# Interface edits in a minibinder against the Bacillus group-specific protein

The target was the group-specific protein from Bacillus.

Target sequence: MNFILHGSKYTVLASVFDSFQGREKEFNWLITDMENVAHQEEKLIRDYPKMSHPIVWIAGEDLSNLVKKYNPQFIWGVLSAFDKSINIDINNLLVEPYANGNEGLWVPSPNIQHPQAKLEIVCWDSYVTLFFSKDEDIDDKFQDYFKSAKKLDF

Starting minibinder: MTVEEKTIEKILSIALEIMEDMHKKGVDLGSVKGFMALAFPVSKLFNKLFSEAQKELKSSGKKLLSEDTIRLARKERAEKFEKLYEDFLKANQ

Predicted starting complex, target first:
């Protein structure tokens, strides 16, 4: 199922990951088209040097921890989740998901951009979060946590 | 006020006009479809007006806004737009 959350508090992603009840740690994550703001940006980059690069391949455990500790707000970004058995070569991406300027997100049936991803979180312009999921258990968890979340269907 | 603060205020004023126009045309701004139709133009408005502000600064020989200033301004505009949108929905339920 696919969802939309409206509000700048959701592009910090701490509550989105809380809704997954730790399931985000089961994946490795590709982050593309990233622009973020963090109060402790220098400490964030020191602890997670990968976050200084335009394309990030990061374990779900590390991503969950940095989001909780440093609360970066994603002005732009697509966070694509992959089963741990899948290896993504960030130097040779066949698909590079993007949010900024992507008109394909604003059509009646938008989809996950990376064909191998199980989940995608789109942080759009600081105040919109789109969530695309192929995992029914995560769908249930997300809906239970976010009673105000609306299905992305227009 | 700073250039970025003035630009944010202009963006919010125009965004309110867009919401008022959509509401008059019968668009349910609280619906997914209505919100999605609003979100994209408001994002474009930020880019347009900050580009115009940078051009004006350059042509006046003034210091350009830094990338960090623009990044923080986008965040501030988003927070203020969120409140404007929520207040609009409450006033027009």
């Amino acid at each position: 199922m696919n969802f939309i959350l409206h509000g700048s508090k959701y592009t910090v992603l701490a509550s989105v990951f809380d809704s997954f009840q730790g399931r985000e740690k089961e994946f490795n994550w590709l982050i593309t088209d990233m622009e973020n703001v963090a109060h402790q940006e220098e400490k964030l980059i020191r602890d997670y040097p990968k976050m200084s690069h335009p394309i990030v391949w990061i374990a779900g455990e590390d991503l969950s921890n940095l989001v909780k500790k440093y609360n970066p707000q994603f002005i732009w970004g697509v966070l694509s989740a992959f089963d741990k058995s899948i290896n993504i070569d960030i130097n040779n991406l066949l698909v590079e998901p993007y949010a900024n300027g992507n008109e394909g997100l604003w059509v009646p049936s938008p989809n996950i951009q990376h064909p191998q991803a199980k989940l995608e979180i789109v942080c759009w312009d600081s105040y919109v979060t789109l969530f695309f999921s192929k995992d029914e258990d995560i769908d249930d968890k997300f809906q239970d946590y976010f009673k105000s979340a609306k299905k992305l269907d227009f | 006020m700073t250039v970025e603060e003035k630009t944010i205020e202009k963006i919010l004023s125009i965004a309110l006009e867009i919401m008022e126009d959509m509401h008059k045309k019968g668009v349910d701004l609280g619906s997914v479809k209505g919100f999605m139709a609003l979100a994209f133009p408001v994002s474009k408005l930020f880019n347009k007006l900050f580009s115009e502000a940078q051009k004006e600064l350059k042509s006046s020989g003034k210091k350009l806004l830094s990338e960090d200033t623009i990044r923080l301004a986008r965040k501030e505009r988003a927070e203020k737009f969120e409140k404007l949108y929520e207040d609009f929905l409450k006033a027009n339920q």

All structures and binding effects described here were computed, and none was measured.

## A78R/F81D

In the binder's third helix, Ala78 and Phe81 both lay against the target's Tyr127. The mutant ranked far worse than the starting design and could not be placed reliably on the target. Two charged side chains may have been poor partners for the tyrosine ring, with arginine also needing much more room than alanine.

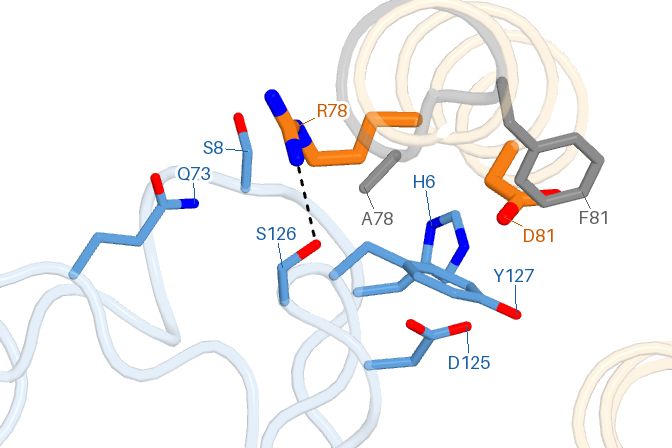
The A78R/F81D edits near the target's Asp125, Ser126 and Tyr127, with old side chains in gray, new ones in orange and target residues in blue. Throughout, dashed lines are the polar contacts of just the one model drawn; the text follows the consensus of the predictions, so the two can differ.

## R77M/E79T

On the same helix, Arg77 formed a salt bridge with the target's Asp125, while Glu79 only grazed its Ser8 and Gln73. Predicted binding was reduced. Met77 found no lasting partner, and Thr79 remained at the margin near Ser8. The lost charge pair may have contributed, although the two edits could not be separated.

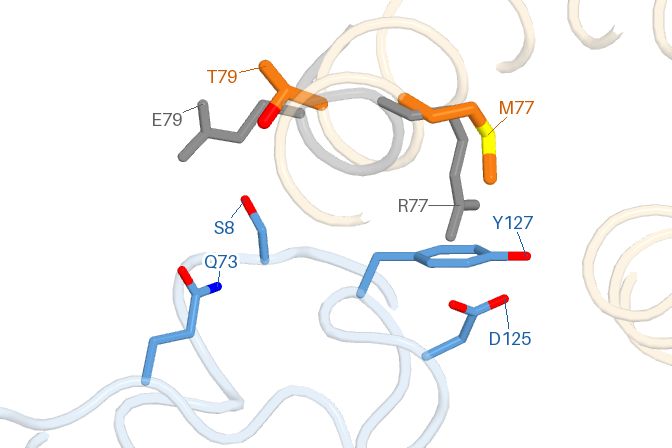
R77M/E79T beside the target's Ser8, Gln73 and Asp125.

## R71K/L72M

Binder Arg71, also in the third helix, rested on the target's Glu35, Val37 and Ile75, hydrogen-bonded to the Asn36 backbone and paired with Glu41. Its neighbour Leu72 touched Val37. This mutant was predicted to bind more tightly and became the best design so far. Lys71 kept all but the Glu41 salt bridge, Met72 stayed on Val37, and binder Ser43 lost a hydrogen bond to the target's Asp125. These contacts did not explain the gain.

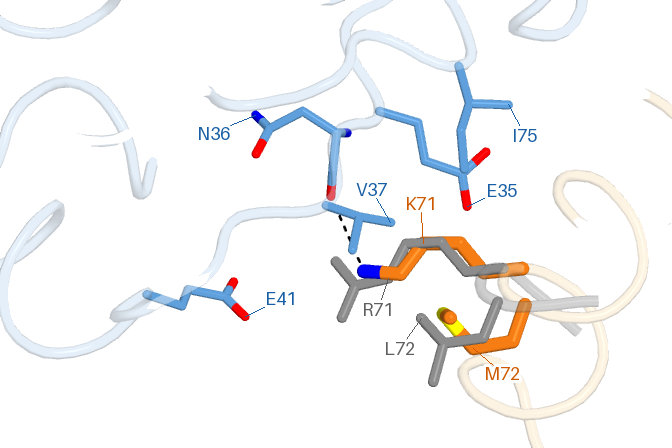
R71K/L72M with the target's Glu35, Asn36, Val37, Glu41 and Ile75.

## V42L/R77V

Val42, in the binder's second helix, scarcely reached the target's Tyr127, and Arg77 was paired with its Asp125. Predicted binding was essentially unchanged, and the edits were not kept. Leu42 now met Tyr127, whereas Val77 made no persistent contact. Either the new packing offset the lost salt bridge, or that bridge mattered little.

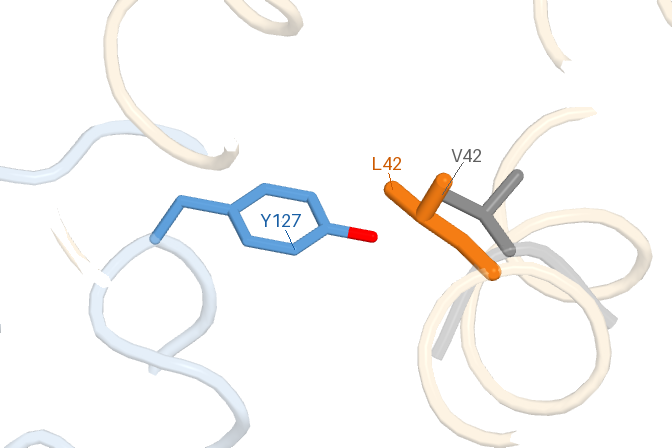
V42L next to the target's Tyr127.

## A39G/K71V

Ala39 in the second helix touched the target's Trp106, and Lys71 lay across Glu35, Val37 and Ile75 while bonding to the Asn36 backbone. The modelled interaction became far weaker. Gly39 left Trp106, and Val71 kept the packing but lost the hydrogen bond. Valine has no side-chain donor and glycine tends to loosen helices, so either edit could have been responsible.

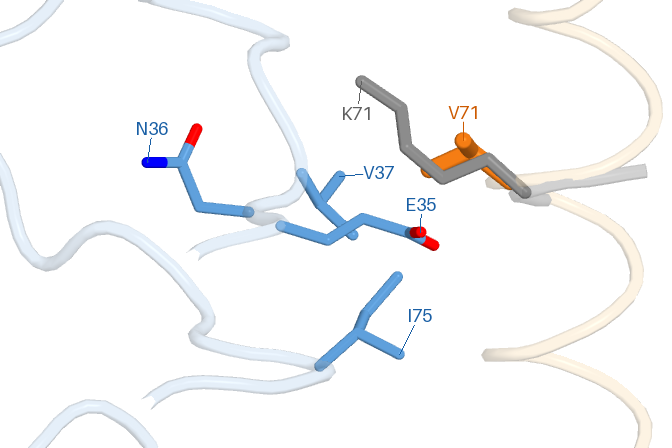
K71V among the target's Glu35, Asn36, Val37 and Ile75.

## G30E/E82F

The backbone of binder Gly30, in a loop, hydrogen-bonded to the target's Lys150. Glu82, in the third helix, sat against target Gly7 and bonded to both the backbone and side chain of Ser8. The mutant ranked worse than the best design so far. Glu30 preserved the backbone bond, while Phe82 contacted Leu5 and Gly7 without bonding to Ser8. The ring's added packing probably could not replace those polar contacts.

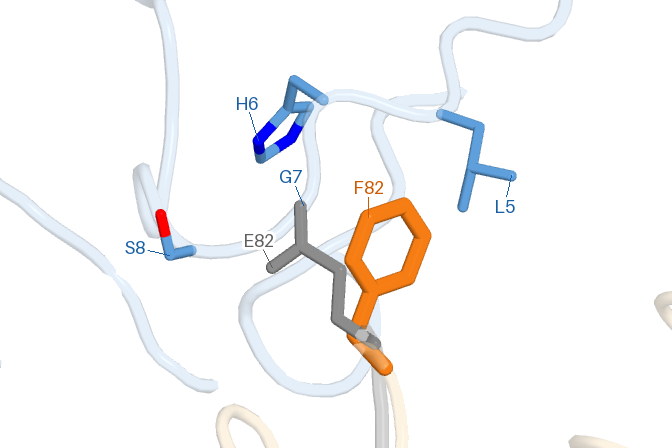
E82F alongside target residues Leu5, His6, Gly7 and Ser8.

## A78K/E82L

These edits replaced the binder alanine facing the target's Tyr127 and the glutamate bonded to its Ser8. The result was expected to be a much weaker binder, and no dependable complex emerged. Leucine cannot hydrogen-bond through its side chain, and lysine, like arginine earlier, may have been too large for position 78.

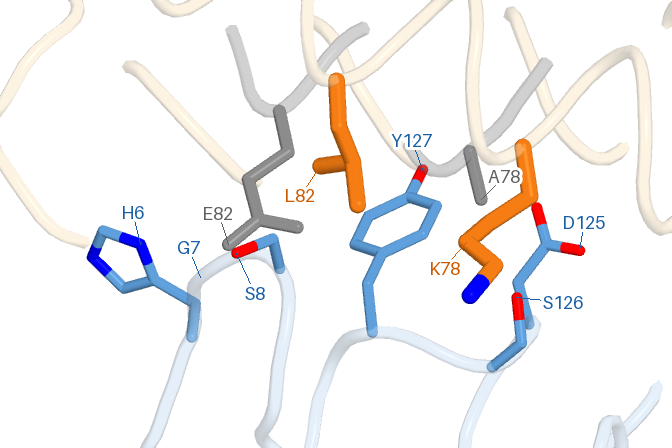
A78K/E82L near the target's Gly7, Ser8 and Tyr127.

## S43N/F81Q

Ser43, in the binder's second helix, touched the target's Trp124, and Phe81 leaned on its Tyr127. Predicted binding improved, and both edits were carried forward alongside R71K/L72M. Asn43 reached Trp76 as well as Trp124, and Gln81 hydrogen-bonded to Tyr127, although binder Ala39 lost contact with Trp106. The neutral amides plausibly suited these aromatic residues, which offer polar groups as well as flat surfaces.

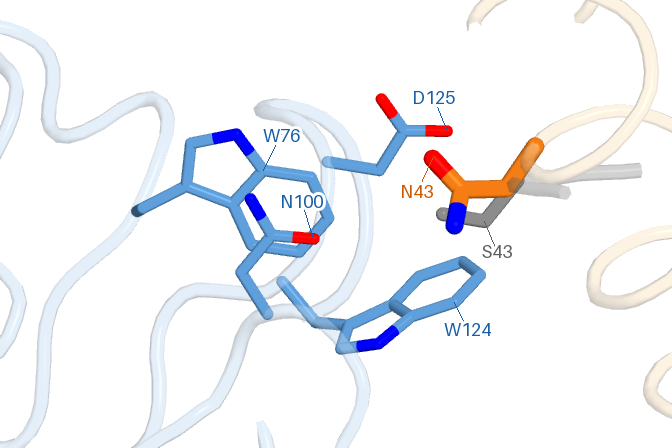
S43N with the target's Trp76, Asn100, Trp124 and Asp125.

## F35Y/R77E

Phe35, in the second helix, nestled among the target's Ile4, His6, Tyr127 and Val128, while Arg77 paired with Asp125. The mutant ranked far worse, and its position on the target was uncertain. The tyrosine hydroxyl may have fitted poorly in a largely nonpolar site, and Glu77 would be expected to repel Asp125.

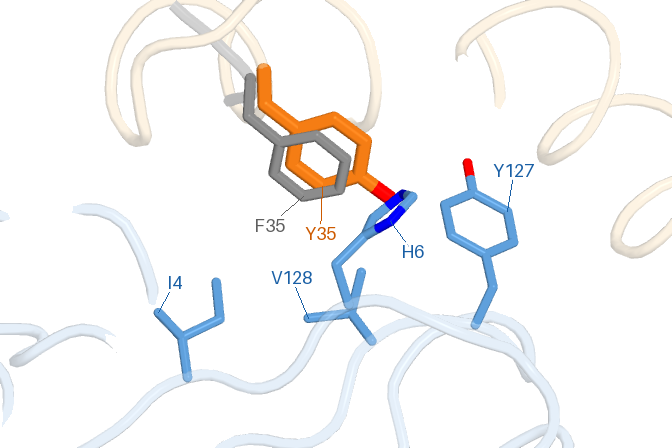
F35Y amid the target's Ile4, His6, Tyr127 and Val128.

## K71Q/Q81F

Binder Lys71 spanned the target's Glu35, Val37 and Ile75 and bonded to the Asn36 backbone; Gln81 bonded to Tyr127. Predicted binding was greatly reduced. Gln71 hydrogen-bonded to Glu35 and touched Ile75 but left Asn36 and Val37, while the restored Phe81 traded the hydrogen bond for packing. Together with the K71V mutant, this suggested that position 71 favored a long, positive side chain, though neither edit there was made alone.

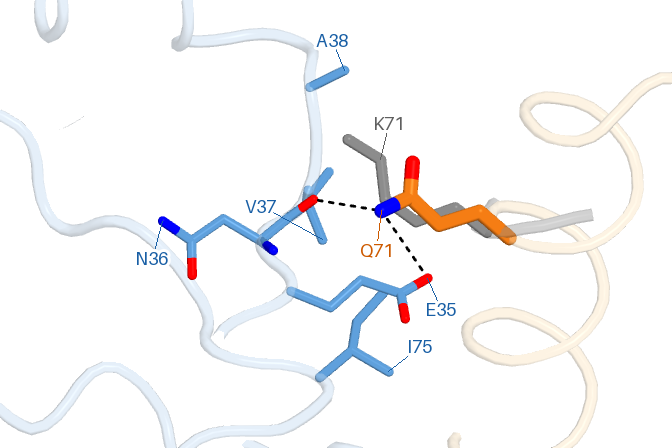
K71Q beside the target's Glu35, Asn36, Val37 and Ile75.

## K33N/E82A

Lys33, in the binder's second helix, lay on the target's Phe154. Glu82 now touched His6 as well as Gly7 and still bonded to Ser8. This mutant was predicted to bind far more weakly. Asn33 stayed on Phe154, but Ala82 contacted only Tyr127, and binder Arg74 lost its salt bridge to the target's Asp125. As with the earlier replacements of Glu82, losing the Ser8 bonds was a likely cause.

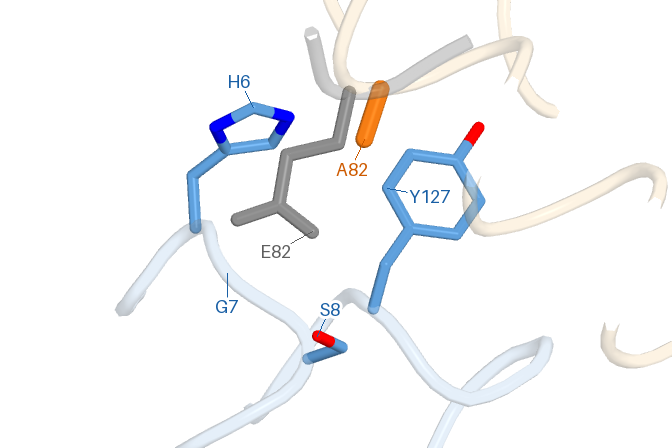
E82A near the target's His6, Gly7, Ser8 and Tyr127.

## M72F/R74D

In the third helix, Met72 touched the target's Val37, and Arg74 stretched along Ile75 and Trp76 while pairing with Asp125. The mutant ranked far worse, with no trustworthy binding geometry. Aspartate would put a negative charge near Asp125 and remove the long chain that covered the nonpolar pair. Any effect of the bulkier Phe72 could not be distinguished.

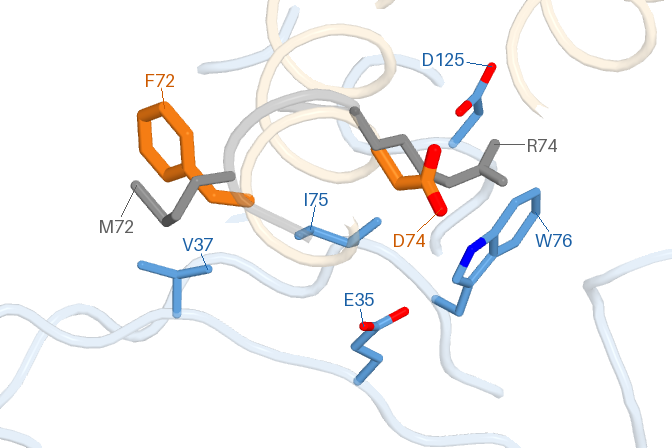
M72F/R74D laid onto the earlier design's pose, with the target's Val37, Ile75, Trp76 and Asp125.

## F40K/K75V

Binder Phe40, in the second helix, contacted the target's Glu103, Trp106 and Trp124, and Lys75, in the third, hydrogen-bonded to Gln73. The modelled interaction grew stronger, making this the best design so far. Lys40 gave up Trp124 but kept Trp106 and formed a salt bridge with Glu103. Binder Val75 settled against the target's Ile75. Each edit appeared to match local chemistry, with lysine serving both a ring and an acid, and valine meeting another branched hydrocarbon.

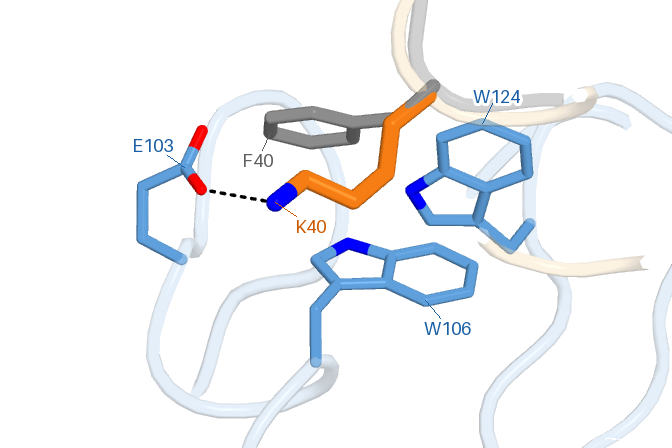
F40K with the target's Glu103, Trp106 and Trp124.

## F35A/Y85H

Phe35 occupied the site formed by the target's Ile4, His6, Tyr127 and Val128, and Tyr85, in the binder's third helix, rested on His6. Predicted binding fell sharply. Ala35 retained only His6, while His85 left that residue and hydrogen-bonded to Tyr127. The new bond probably could not make up for so much lost aromatic packing.

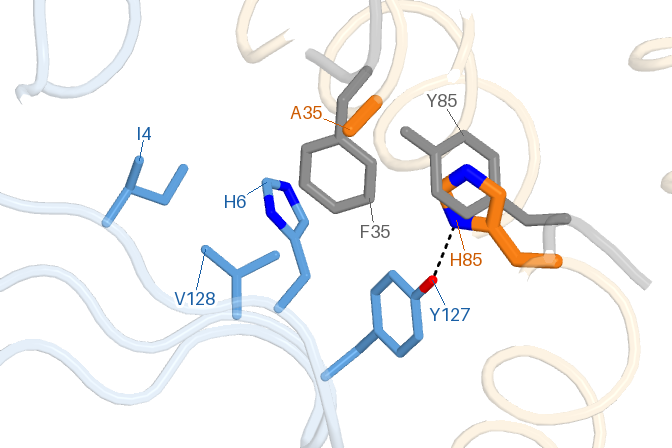
F35A/Y85H around the target's Ile4, His6, Tyr127 and Val128.

## V75N/A78I

Binder Val75 touched the target's Ile75, and Ala78 faced its Tyr127. A far weaker binder was expected from this mutant. Asn75 left Ile75 and made only glancing contacts. Ile78 still met Tyr127, but binder residues Phe35, Met36 and Met72 each lost a partner. A larger residue at position 78 may have nudged the helices out of place, while asparagine was probably too polar for the target's isoleucine.

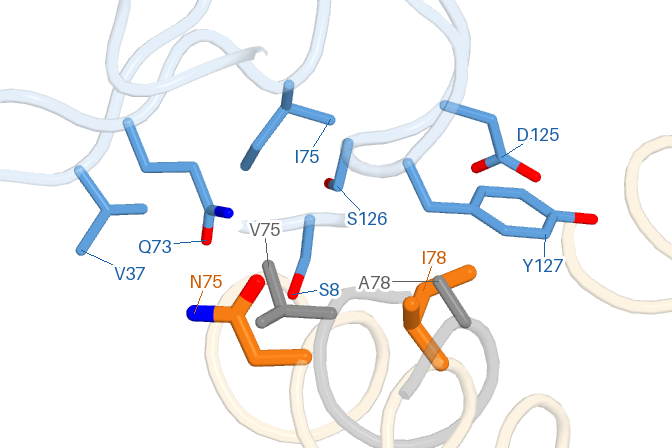
V75N/A78I near the target's Gln73, Ile75 and Tyr127.

## S31Q/R74M

Ser31, in a binder loop, only brushed the target's Lys150, whereas Arg74 engaged Ile75, Trp76 and Asp125. The mutant ranked far worse and yielded no reliable complex. Methionine is long but uncharged, so the missing salt bridge was a plausible cause, although Gln31 could not be ruled out.

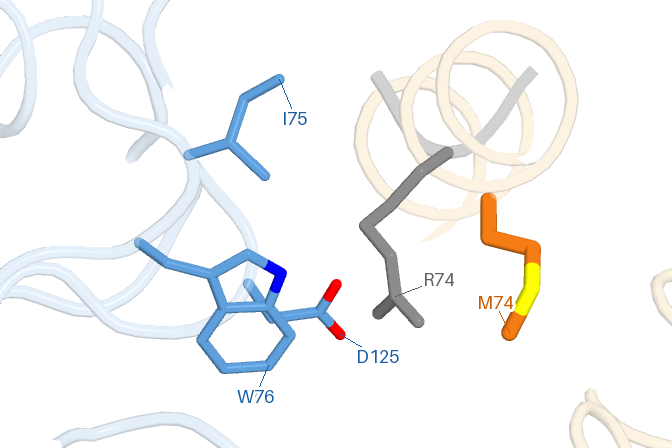
R74M laid onto the earlier design's pose, beside the target's Ile75, Trp76 and Asp125.

## R74Q/Y85N

These edits removed the binder arginine that spanned the target's Ile75, Trp76 and Asp125, and the tyrosine lying on His6. The modelled interaction was much weaker. Gln74 kept Ile75 and hydrogen-bonded to Asp125 but lost Trp76. Asn85 hardly reached the target, and binder Gln81 lost its bond to Tyr127. The amides apparently could not substitute for the arginine's charge and reach, the tyrosine's ring, or both.

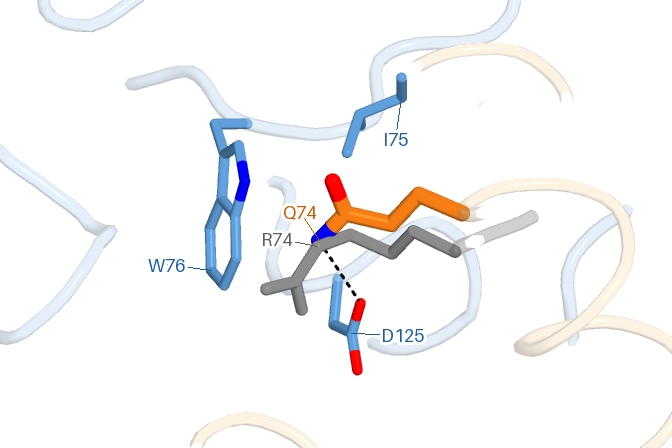
R74Q with the target's Ile75, Trp76 and Asp125.

## K33R/N43G

In the binder's second helix, Lys33 touched the target's Phe154, and Asn43 contacted Trp76 and Trp124. Predicted binding was reduced. Arg33 remained on Phe154, but Gly43 only skimmed Trp124 and Asp125. The lost tryptophan contacts, perhaps with a less stable helix, offered the likelier explanation.

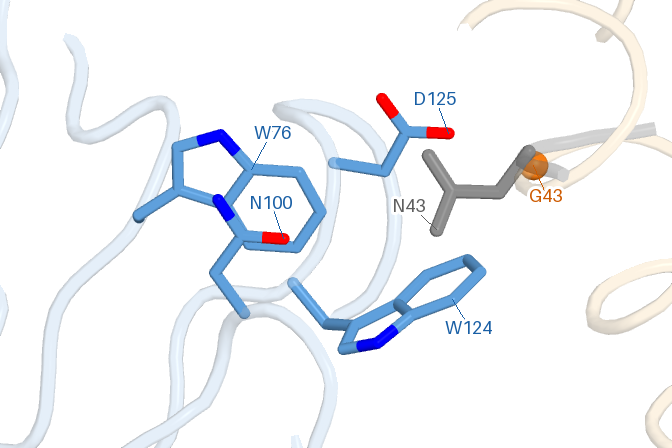
N43G near the target's Trp76, Asn100, Trp124 and Asp125.

## The resulting design and the target's preferences

The best design overall carried F40K/S43N/R71K/L72M/K75V/F81Q. It ranked far better than the starting design, and its interface was predicted with confidence.

Final sequence: MTVEEKTIEKILSIALEIMEDMHKKGVDLGSVKGFMALAKPVNKLFNKLFSEAQKELKSSGKKLLSEDTIKMARVERAEKQEKLYEDFLKANQ

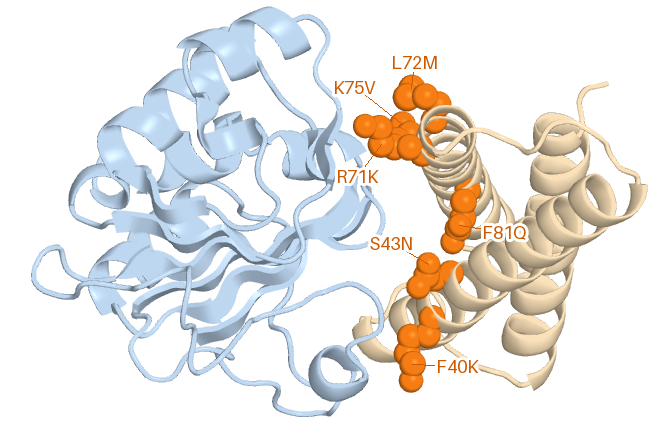
The final complex, with the target in pale blue, the binder in pale orange and side chains that differ from the start as orange spheres.

Because edits came in pairs, preferences at single positions remained inferences. On the binder's second helix, the predictions favored phenylalanine at 35 for the target's Ile4, His6, Tyr127 and Val128, lysine at 40 for Glu103 and Trp106, and asparagine at 43 for Trp76 and Trp124. Binder Val32 and Met36, never edited, added nonpolar contact with the target's Phe154.

On the third helix, they favored long, positive side chains: lysine at 71 by the target's Glu35 and Asn36, and arginine at 74 across Trp76 and Asp125. They also favored nonpolar residues at 72 and 75 for the target's Val37 and Ile75, a small alanine at 78 and glutamine at 81 for Tyr127, glutamate at 82 for Ser8, and tyrosine at 85 for His6.

The predictions argued against acidic residues facing the target's Asp125, larger side chains at binder position 78, glycine at 39 or 43, and replacing Phe35, Arg74, Glu82 or Tyr85.